Researcher: The target is Small CPxCG-related zinc finger protein: MTTANDSDETPRVPIVCPDCETTSRVPLSDVADAIERHNDQLHDGEAVAEVDPDIADRIADLAADELGLLENTE

The starting nanobody, numbered sequentially along its chain, is: QVKLQESGGGLVQPGESLTLSCAVSVRGFSLYNVGWYRQAPGKQREMVASINFLGRIRYLDSVKGRFTVSRDNTKNTVKLQMNSLKPEDTAIYYCNALRLSSSGNEHYWGQGTQVTVSS

Computed backbone of the complex, before any changes:
Amino acid sequence: MTTANDSDETPRVPIVCPDCETTSRVPLSDVADAIERHNDQLHDGEAVAEVDPDIADRIADLAADELGLLENTE
Amino acid sequence: QVKLQESGGGLVQPGESLTLSCAVSVRGFSLYNVGWYRQAPGKQREMVASINFLGRIRYLDSVKGRFTVSRDNTKNTVKLQMNSLKPEDTAIYYCNALRLSSSGNEHYWGQGTQVTVSS
Repeated sequence: MTTANDSDETPRVPIVCPDCETTSRVPLSDVADAIERHNDQLHDGEAVAEVDPDIADRIADLAADELGLLENTE
Repeated sequence: QVKLQESGGGLVQPGESLTLSCAVSVRGFSLYNVGWYRQAPGKQREMVASINFLGRIRYLDSVKGRFTVSRDNTKNTVKLQMNSLKPEDTAIYYCNALRLSSSGNEHYWGQGTQVTVSS
């Protein structure tokens, strides 16, 4: 449970939609839901909105550690 | 409903190659972290390779340089190319998909495919 704090607010991740020409920033934990909702409501479920590709690599290492992708116990 | 189906396992000789494939039936596949785990008899399951939804790829140290993981978000597939196989790679290989959510993480597993490397 990592609802921590101030300085630890999960990094805000820019979601861009080239068709709508919009950018929104959401906590990492909300990214999947936000993208899915946008695409469902505005693009008939097609995968148009995405994490800003220009910065995706910079935050991916931080996300990987926080996501626990290396767990071997469950 | 998320369904994962692995294929491509088999019996091979040391030094040979196999390609594992995993078909993931789900909406929004590109938003899932995906990966391959393996479990040999008497051992704990271990992560072999993973790709998170932001594109970061990670490998178990003992397979780096020999295994390559990839995903195709238009076909909802995850693949593991295994080259230079060794007897210690013998295990059941499982595909895994994980979606992060503010209400909780949701892990999904396939049934596994056997890889056996014998001399």

Modeller: All structures and effects on binding here are computed, with nothing measured in an assay.

Researcher: What does the first step, p.Gly28Thr/p.Asn52Asp/p.Arg58Glu in the binder, do?

Modeller: It gives a predicted loss. The replacements make CDR2 more negative, which may suit this acidic target poorly, but neither design has a reliable pose. The start remains our template, the best design so far.

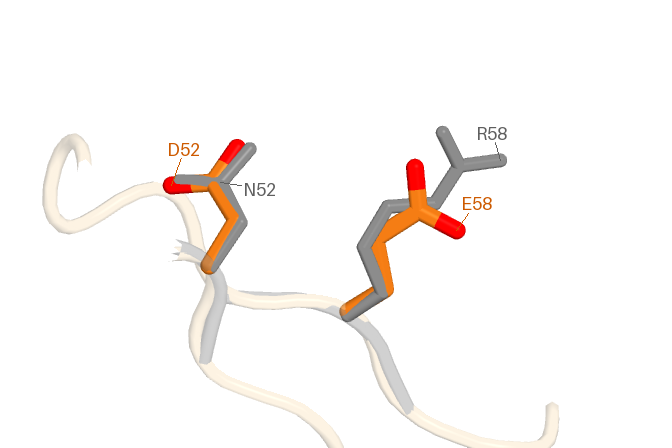
Replacements p.Asn52Asp/p.Arg58Glu, old binder overlaid on the new pose, with no target residue near enough to draw (in close-ups, old side chains are gray, new ones orange and target residues blue). The close-ups each come from a single predicted structure, whose polar contacts are dashed; the description keeps to bonds found in a majority of the models.

Researcher: And p.Asn52Tyr/p.Arg56Leu, both in CDR2?

Modeller: That is predicted to impair binding and is dropped. It adds hydrophobic surface and removes a positive charge, but the pose is too uncertain to assign contacts.

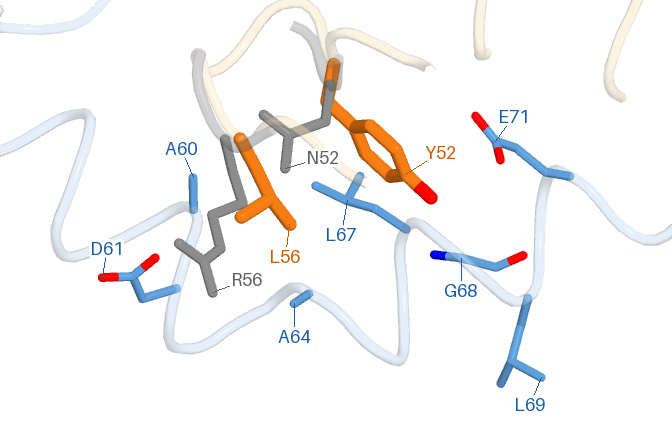
Replacements p.Asn52Tyr/p.Arg56Leu near target Ala60, Asp61, Ala64 and Leu67.

Researcher: What about p.Asn33His/p.Arg99Val?

Modeller: The variant is less likely to bind, by the model, so the template stays. CDR1 gains a ring and CDR3 loses a charge, with no dependable pose to show which matters.

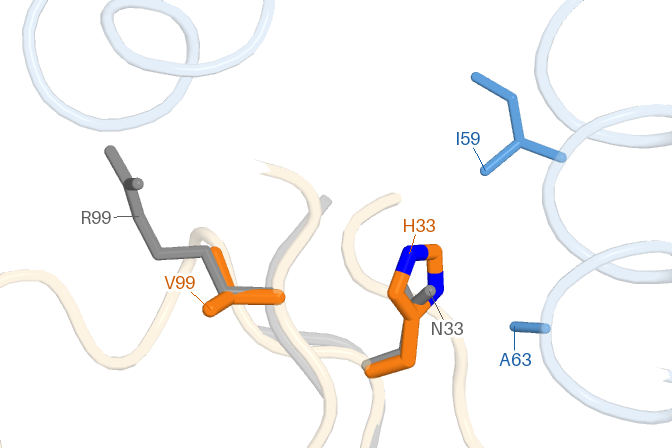
Replacements p.Asn33His/p.Arg99Val near target Ile59 and Ala63, old binder overlaid on the new pose.

Researcher: How does p.Leu31Met/p.Arg56Asn fare?

Modeller: It is predicted to be deleterious and is discarded. CDR1 gets a more flexible side chain and CDR2 an uncharged one, but the binder's placement remains unresolved.

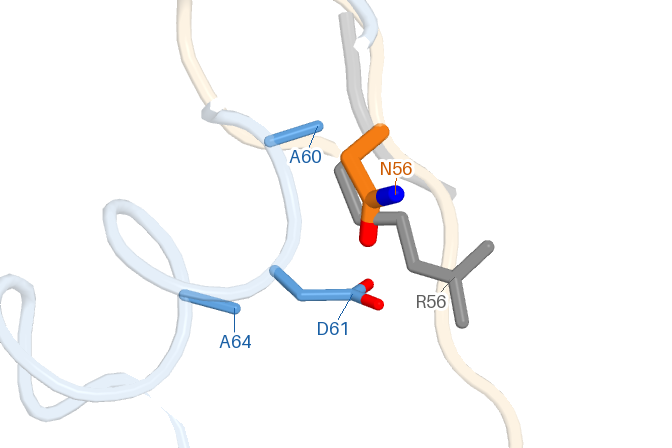
Replacement p.Arg56Asn near target Ala60, Asp61 and Ala64.

Researcher: And p.Leu31Met/p.Phe53Arg?

Modeller: A predicted loss, also set aside. Here CDR2 trades an aromatic ring for a positive charge, so added charge is no guarantee. No trustworthy contacts explain the result.

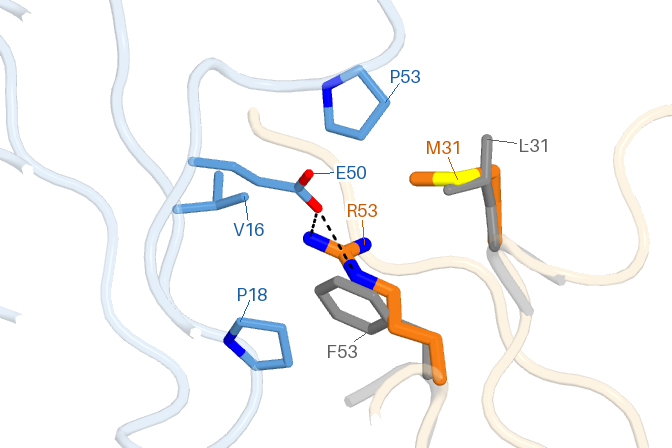
Replacements p.Leu31Met/p.Phe53Arg near target Val16, Pro18, Glu50 and Pro53, old binder overlaid on the new pose.

Researcher: What comes of p.Asn33Thr/p.Ser50Arg?

Modeller: Binding is predicted to be impaired, leaving the template unchanged. CDR1 gains a branched residue and CDR2 a long, charged one, without settling the pose.

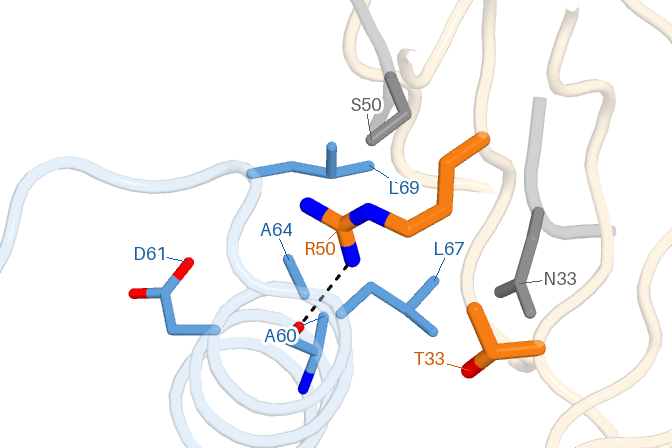
Replacements p.Asn33Thr/p.Ser50Arg near target Asp61, Ala64, Leu67 and Leu69.

Researcher: Next is p.Leu54Ser/p.Leu100Ile.

Modeller: This pair is predicted to be deleterious and is not kept. It removes a hydrophobic side chain from CDR2 and reshapes one in CDR3; their partners cannot be identified reliably.

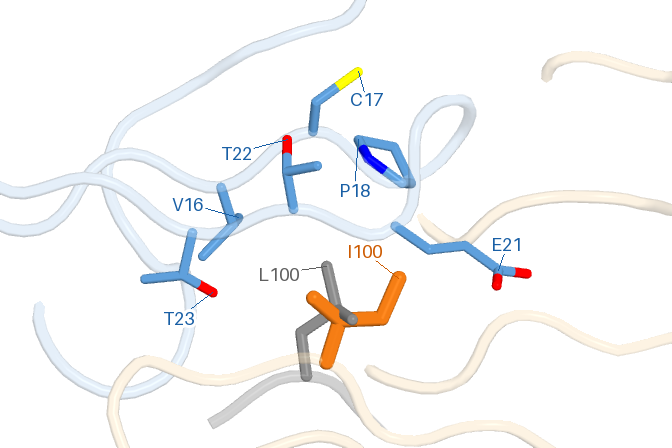
Replacement p.Leu100Ile near target Val16, Cys17, Pro18 and Glu21, old binder overlaid on the new pose.

Researcher: And p.Asn52Ile/p.Ser101Tyr?

Modeller: By the model, it is less likely to bind, so it goes no further. Small polar residues in CDR2 and CDR3 become bulkier, and the pose is still doubtful.

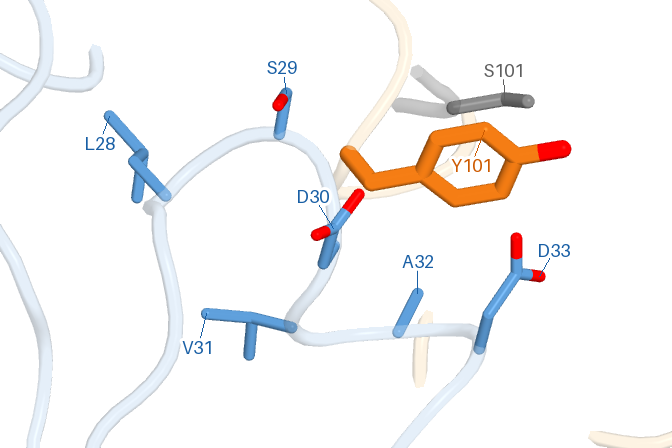
Replacement p.Ser101Tyr near target Ser29, Asp30 and Asp33, old binder overlaid on the new pose.

Researcher: What does p.Ile57Glu/p.Arg58Ile do?

Modeller: It is predicted to be about neutral. CDR2 becomes more negative and its isoleucine shifts along one position. No convincing pose emerges, and the template stands.

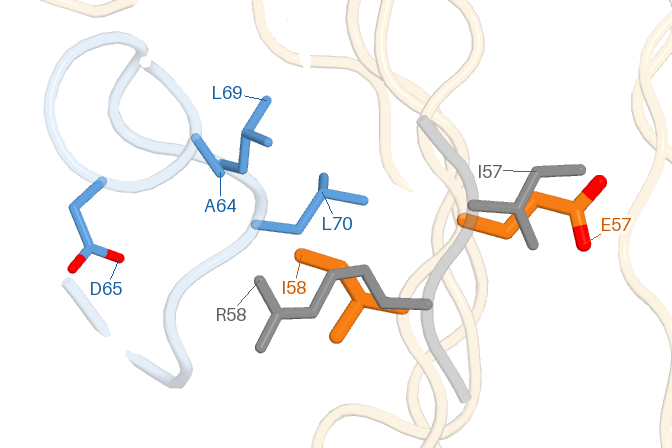
Replacements p.Ile57Glu/p.Arg58Ile near target Ala64, Asp65, Leu69 and Leu70.

Researcher: And p.Gly28Ser/p.Arg58Ile/p.His107Asn?

Modeller: A large predicted gain, making this the template, now with a confident pose. In CDR1, Ser28 offers a hydroxyl that glycine lacks and hydrogen-bonds to target Glu36. In CDR2, Ile58 rests against target Leu69, a good hydrophobic match, while Asn107 in CDR3 only grazes target Asn72. No replacement earns the credit alone, and Ile58 brought no predicted gain when paired with Glu57.

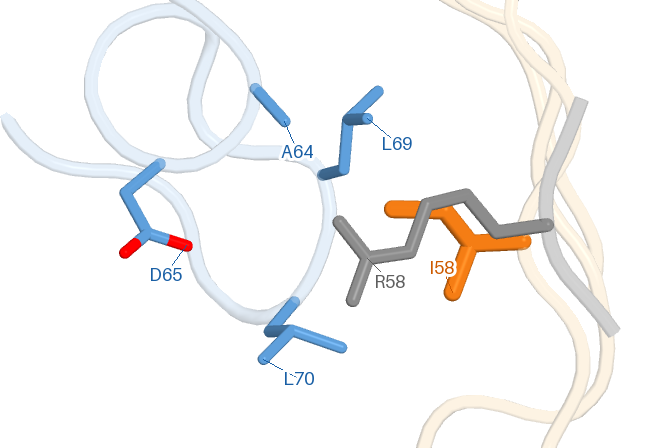
Replacement p.Arg58Ile near target Ala64, Asp65, Leu69 and Leu70.

Researcher: On that template, what about p.Ser50Thr/p.Phe53Tyr in CDR2?

Modeller: It is predicted to impair binding and is dropped. Thr50 loses serine's faint touch on target Leu69, while Tyr53 meets target Val31 as phenylalanine did. Binder Asn52 gains a hydrogen bond to the backbone of target Ala60, and binder Leu100 reaches target Glu66. However, binder Ser102 loses its backbone hydrogen bond with target Ser29, which may outweigh both.

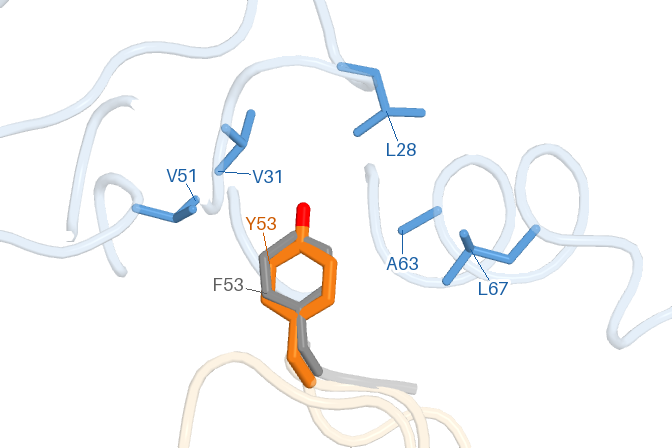
Replacement p.Phe53Tyr near target Leu28, Val31, Val51, Ala63 and Leu67.

Researcher: How does p.Ser101Gln/p.Ser102Ala/p.Asn105Gly in CDR3 turn out?

Modeller: The predicted loss is large, so the template stays. Gln101 keeps serine's hydrogen bond to target Asp33 and adds packing there, and Gly105 gives up only a marginal contact with target Thr73. Ala102, though, loses both the backbone bond with target Ser29 and the hydrogen bond to target Asp30. Alanine can make backbone bonds too, so the combination may have displaced the loop.

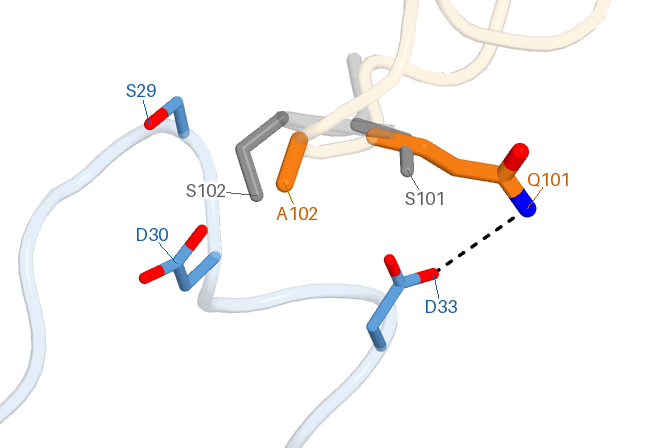
Replacements p.Ser101Gln/p.Ser102Ala near target Ser29, Asp30 and Asp33.

Researcher: And p.Arg27Ser/p.Leu98Val?

Modeller: The model makes it less likely to bind, and it is not kept. Arg27 in CDR1 forms salt bridges with target Glu36 and Asp40, whereas short, neutral serine hardly reaches Glu36. Val98 in CDR3 fits more closely against target Leu67 than leucine did, apparently too little to compensate.

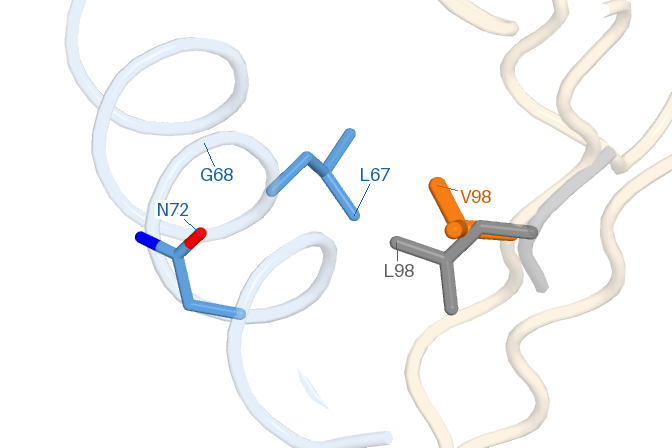
Replacement p.Leu98Val near target Leu67, Gly68 and Asn72.

Researcher: What about p.Arg56Lys/p.Ser102Leu?

Modeller: This is predicted to improve binding and becomes the template. Lys56 in CDR2 preserves arginine's packing on target Ala60 and salt bridge with target Asp61. Leu102 loses the hydrogen bond to target Asp30 but keeps the backbone bond with target Ser29 and lies against both. Binder Leu100 also gains contact with that serine. The extra packing may help, though the two replacements are not separated.

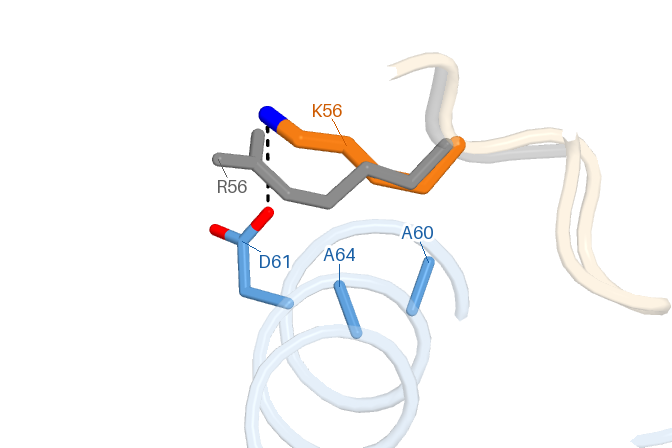
Replacement p.Arg56Lys near target Ala60, Asp61 and Ala64.

Researcher: And p.Leu54Ile/p.Ser101Arg?

Modeller: It is predicted to be strongly deleterious and is discarded; the pose is no longer reliable. In the template, Leu54 sits against target Val51, Ile59 and Ala60, and Ser101 hydrogen-bonds to target Asp33 and, through its backbone, to target Ser29. Isoleucine's different branching or arginine's bulk could spoil these fits, even with an acidic partner available for arginine.

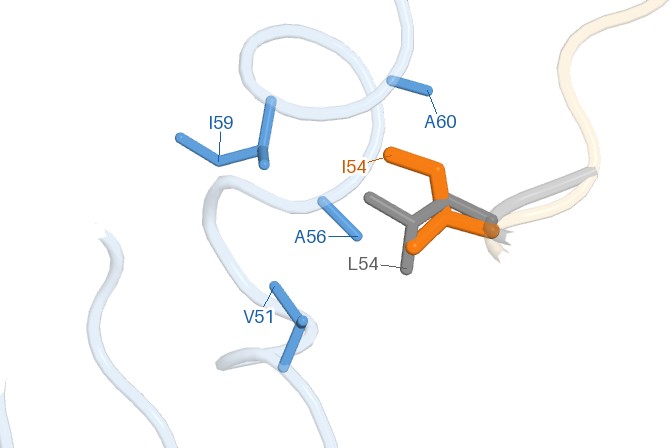
Replacement p.Leu54Ile near target Val51, Ala56, Ile59 and Ala60, the variant overlaid on the earlier design's pose.

Researcher: What does p.Asn52Leu/p.Leu100Met do?

Modeller: It is predicted to be beneficial and is carried forward. Leu52 trades a hydrogen bond to the backbone of target Ala60 for packing on target Ala60 and Ala64. Leu100 touched target Ser29 and Leu70; flexible Met100 spreads across target Leu28, Ser29, Ala63, Glu66 and Leu67.

The pose shifts as well. Binder Ser28 and Lys56 add packing on target Glu36 and Asp61 respectively, while binder Asn33 leaves target Leu67 and binder Glu106 approaches the like-charged target Asp33. Broader hydrophobic contact plausibly outweighs those costs.

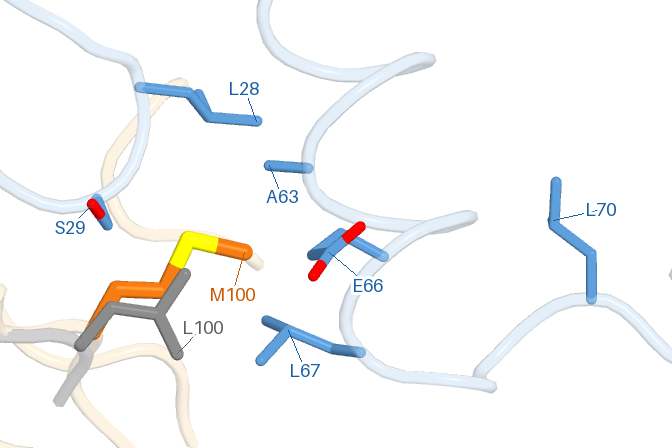
Replacement p.Leu100Met near target Leu28, Ser29, Ala63, Glu66, Leu67 and Leu70.

Researcher: And p.Arg27Val/p.Leu54Pro?

Modeller: A predicted loss, so the template holds. Val27, like serine earlier, cannot form the salt bridges with target Glu36 and Asp40. Pro54 keeps target Val51 and Ala60 but exchanges target Ile59 for Ala56. Binder Lys56 loses packing on target Ala60 and Ala64, and binder Ile58 on target Leu69. New contacts from binder Phe53, Leu98 and Leu102 seem not to make up for this.

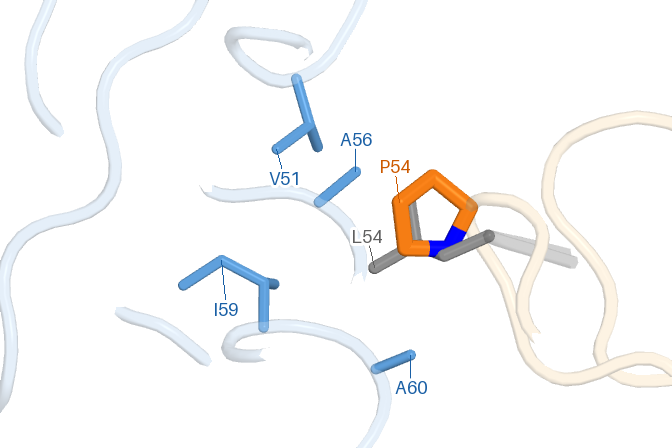
Replacement p.Leu54Pro near target Val51, Ala56, Ile59 and Ala60.

Researcher: How about p.Val34Met/p.Leu102Ser?

Modeller: The variant is more likely to bind, by the model, and becomes the template. Ser102 gives up leucine's packing, regains the hydrogen bond to target Asp30 and keeps the backbone bond with target Ser29. Position 34 in CDR1 has no stable target contact as either residue, so any effect is probably indirect, and binder Leu52 loses touch with target Ala60. Since both directions of the swap at 102 accompany predicted gains, neither residue is clearly superior.

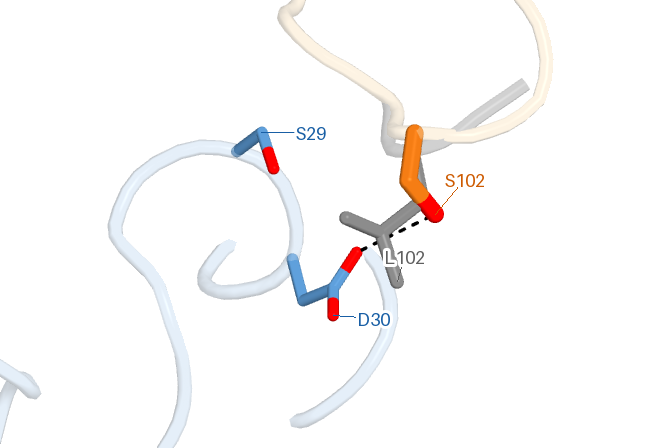
Replacement p.Leu102Ser near target Ser29 and Asp30.

Researcher: Which design is best overall?

Modeller: This last template, a large predicted gain over the start, with a confident interface. It carries p.Gly28Ser/p.Val34Met/p.Asn52Leu/p.Arg56Lys/p.Arg58Ile/p.Leu100Met/p.His107Asn.

Its sequence is: QVKLQESGGGLVQPGESLTLSCAVSVRSFSLYNMGWYRQAPGKQREMVASILFLGKIIYLDSVKGRFTVSRDNTKNTVKLQMNSLKPEDTAIYYCNALRMSSSGNENYWGQGTQVTVSS

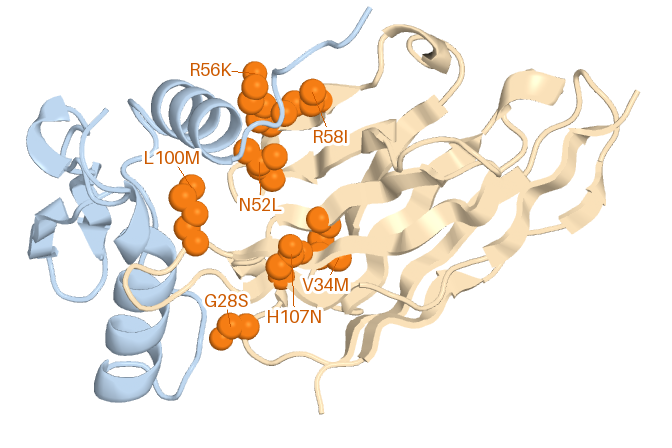
The whole final complex, with the target pale blue, the binder pale orange and side chains that differ from the start as orange spheres.

Researcher: So what does this target want from a binder?

Modeller: The predictions favor hydrophobic side chains on its nonpolar, largely helical surface. Binder Leu52 covers target Ala63 and Ala64; Leu54 covers target Val51, Ile59 and Ala60; and Met100 reaches target Leu28, Ala63 and Leu67. Binder Leu31, Ile58 and Leu98 add contacts with target Ile35, Leu69 and Leu67 respectively.

For the acidic residues, they favor long, positive side chains: binder Arg27 for target Glu36 and Asp40, Arg99 for target Asp33 and Glu36, and Lys56 for target Asp61. Serines at binder 28, 101 and 102 supply hydrogen bonds to target Glu36, Asp33 and Asp30, though 102 also accepts leucine.

Bearing in mind that every replacement came in combination, the predictions argue against removing the charge at binder 27, 56 or 99, replacing Leu54, enlarging Ser101, or disturbing the backbone bonds between CDR3 and target Ser29.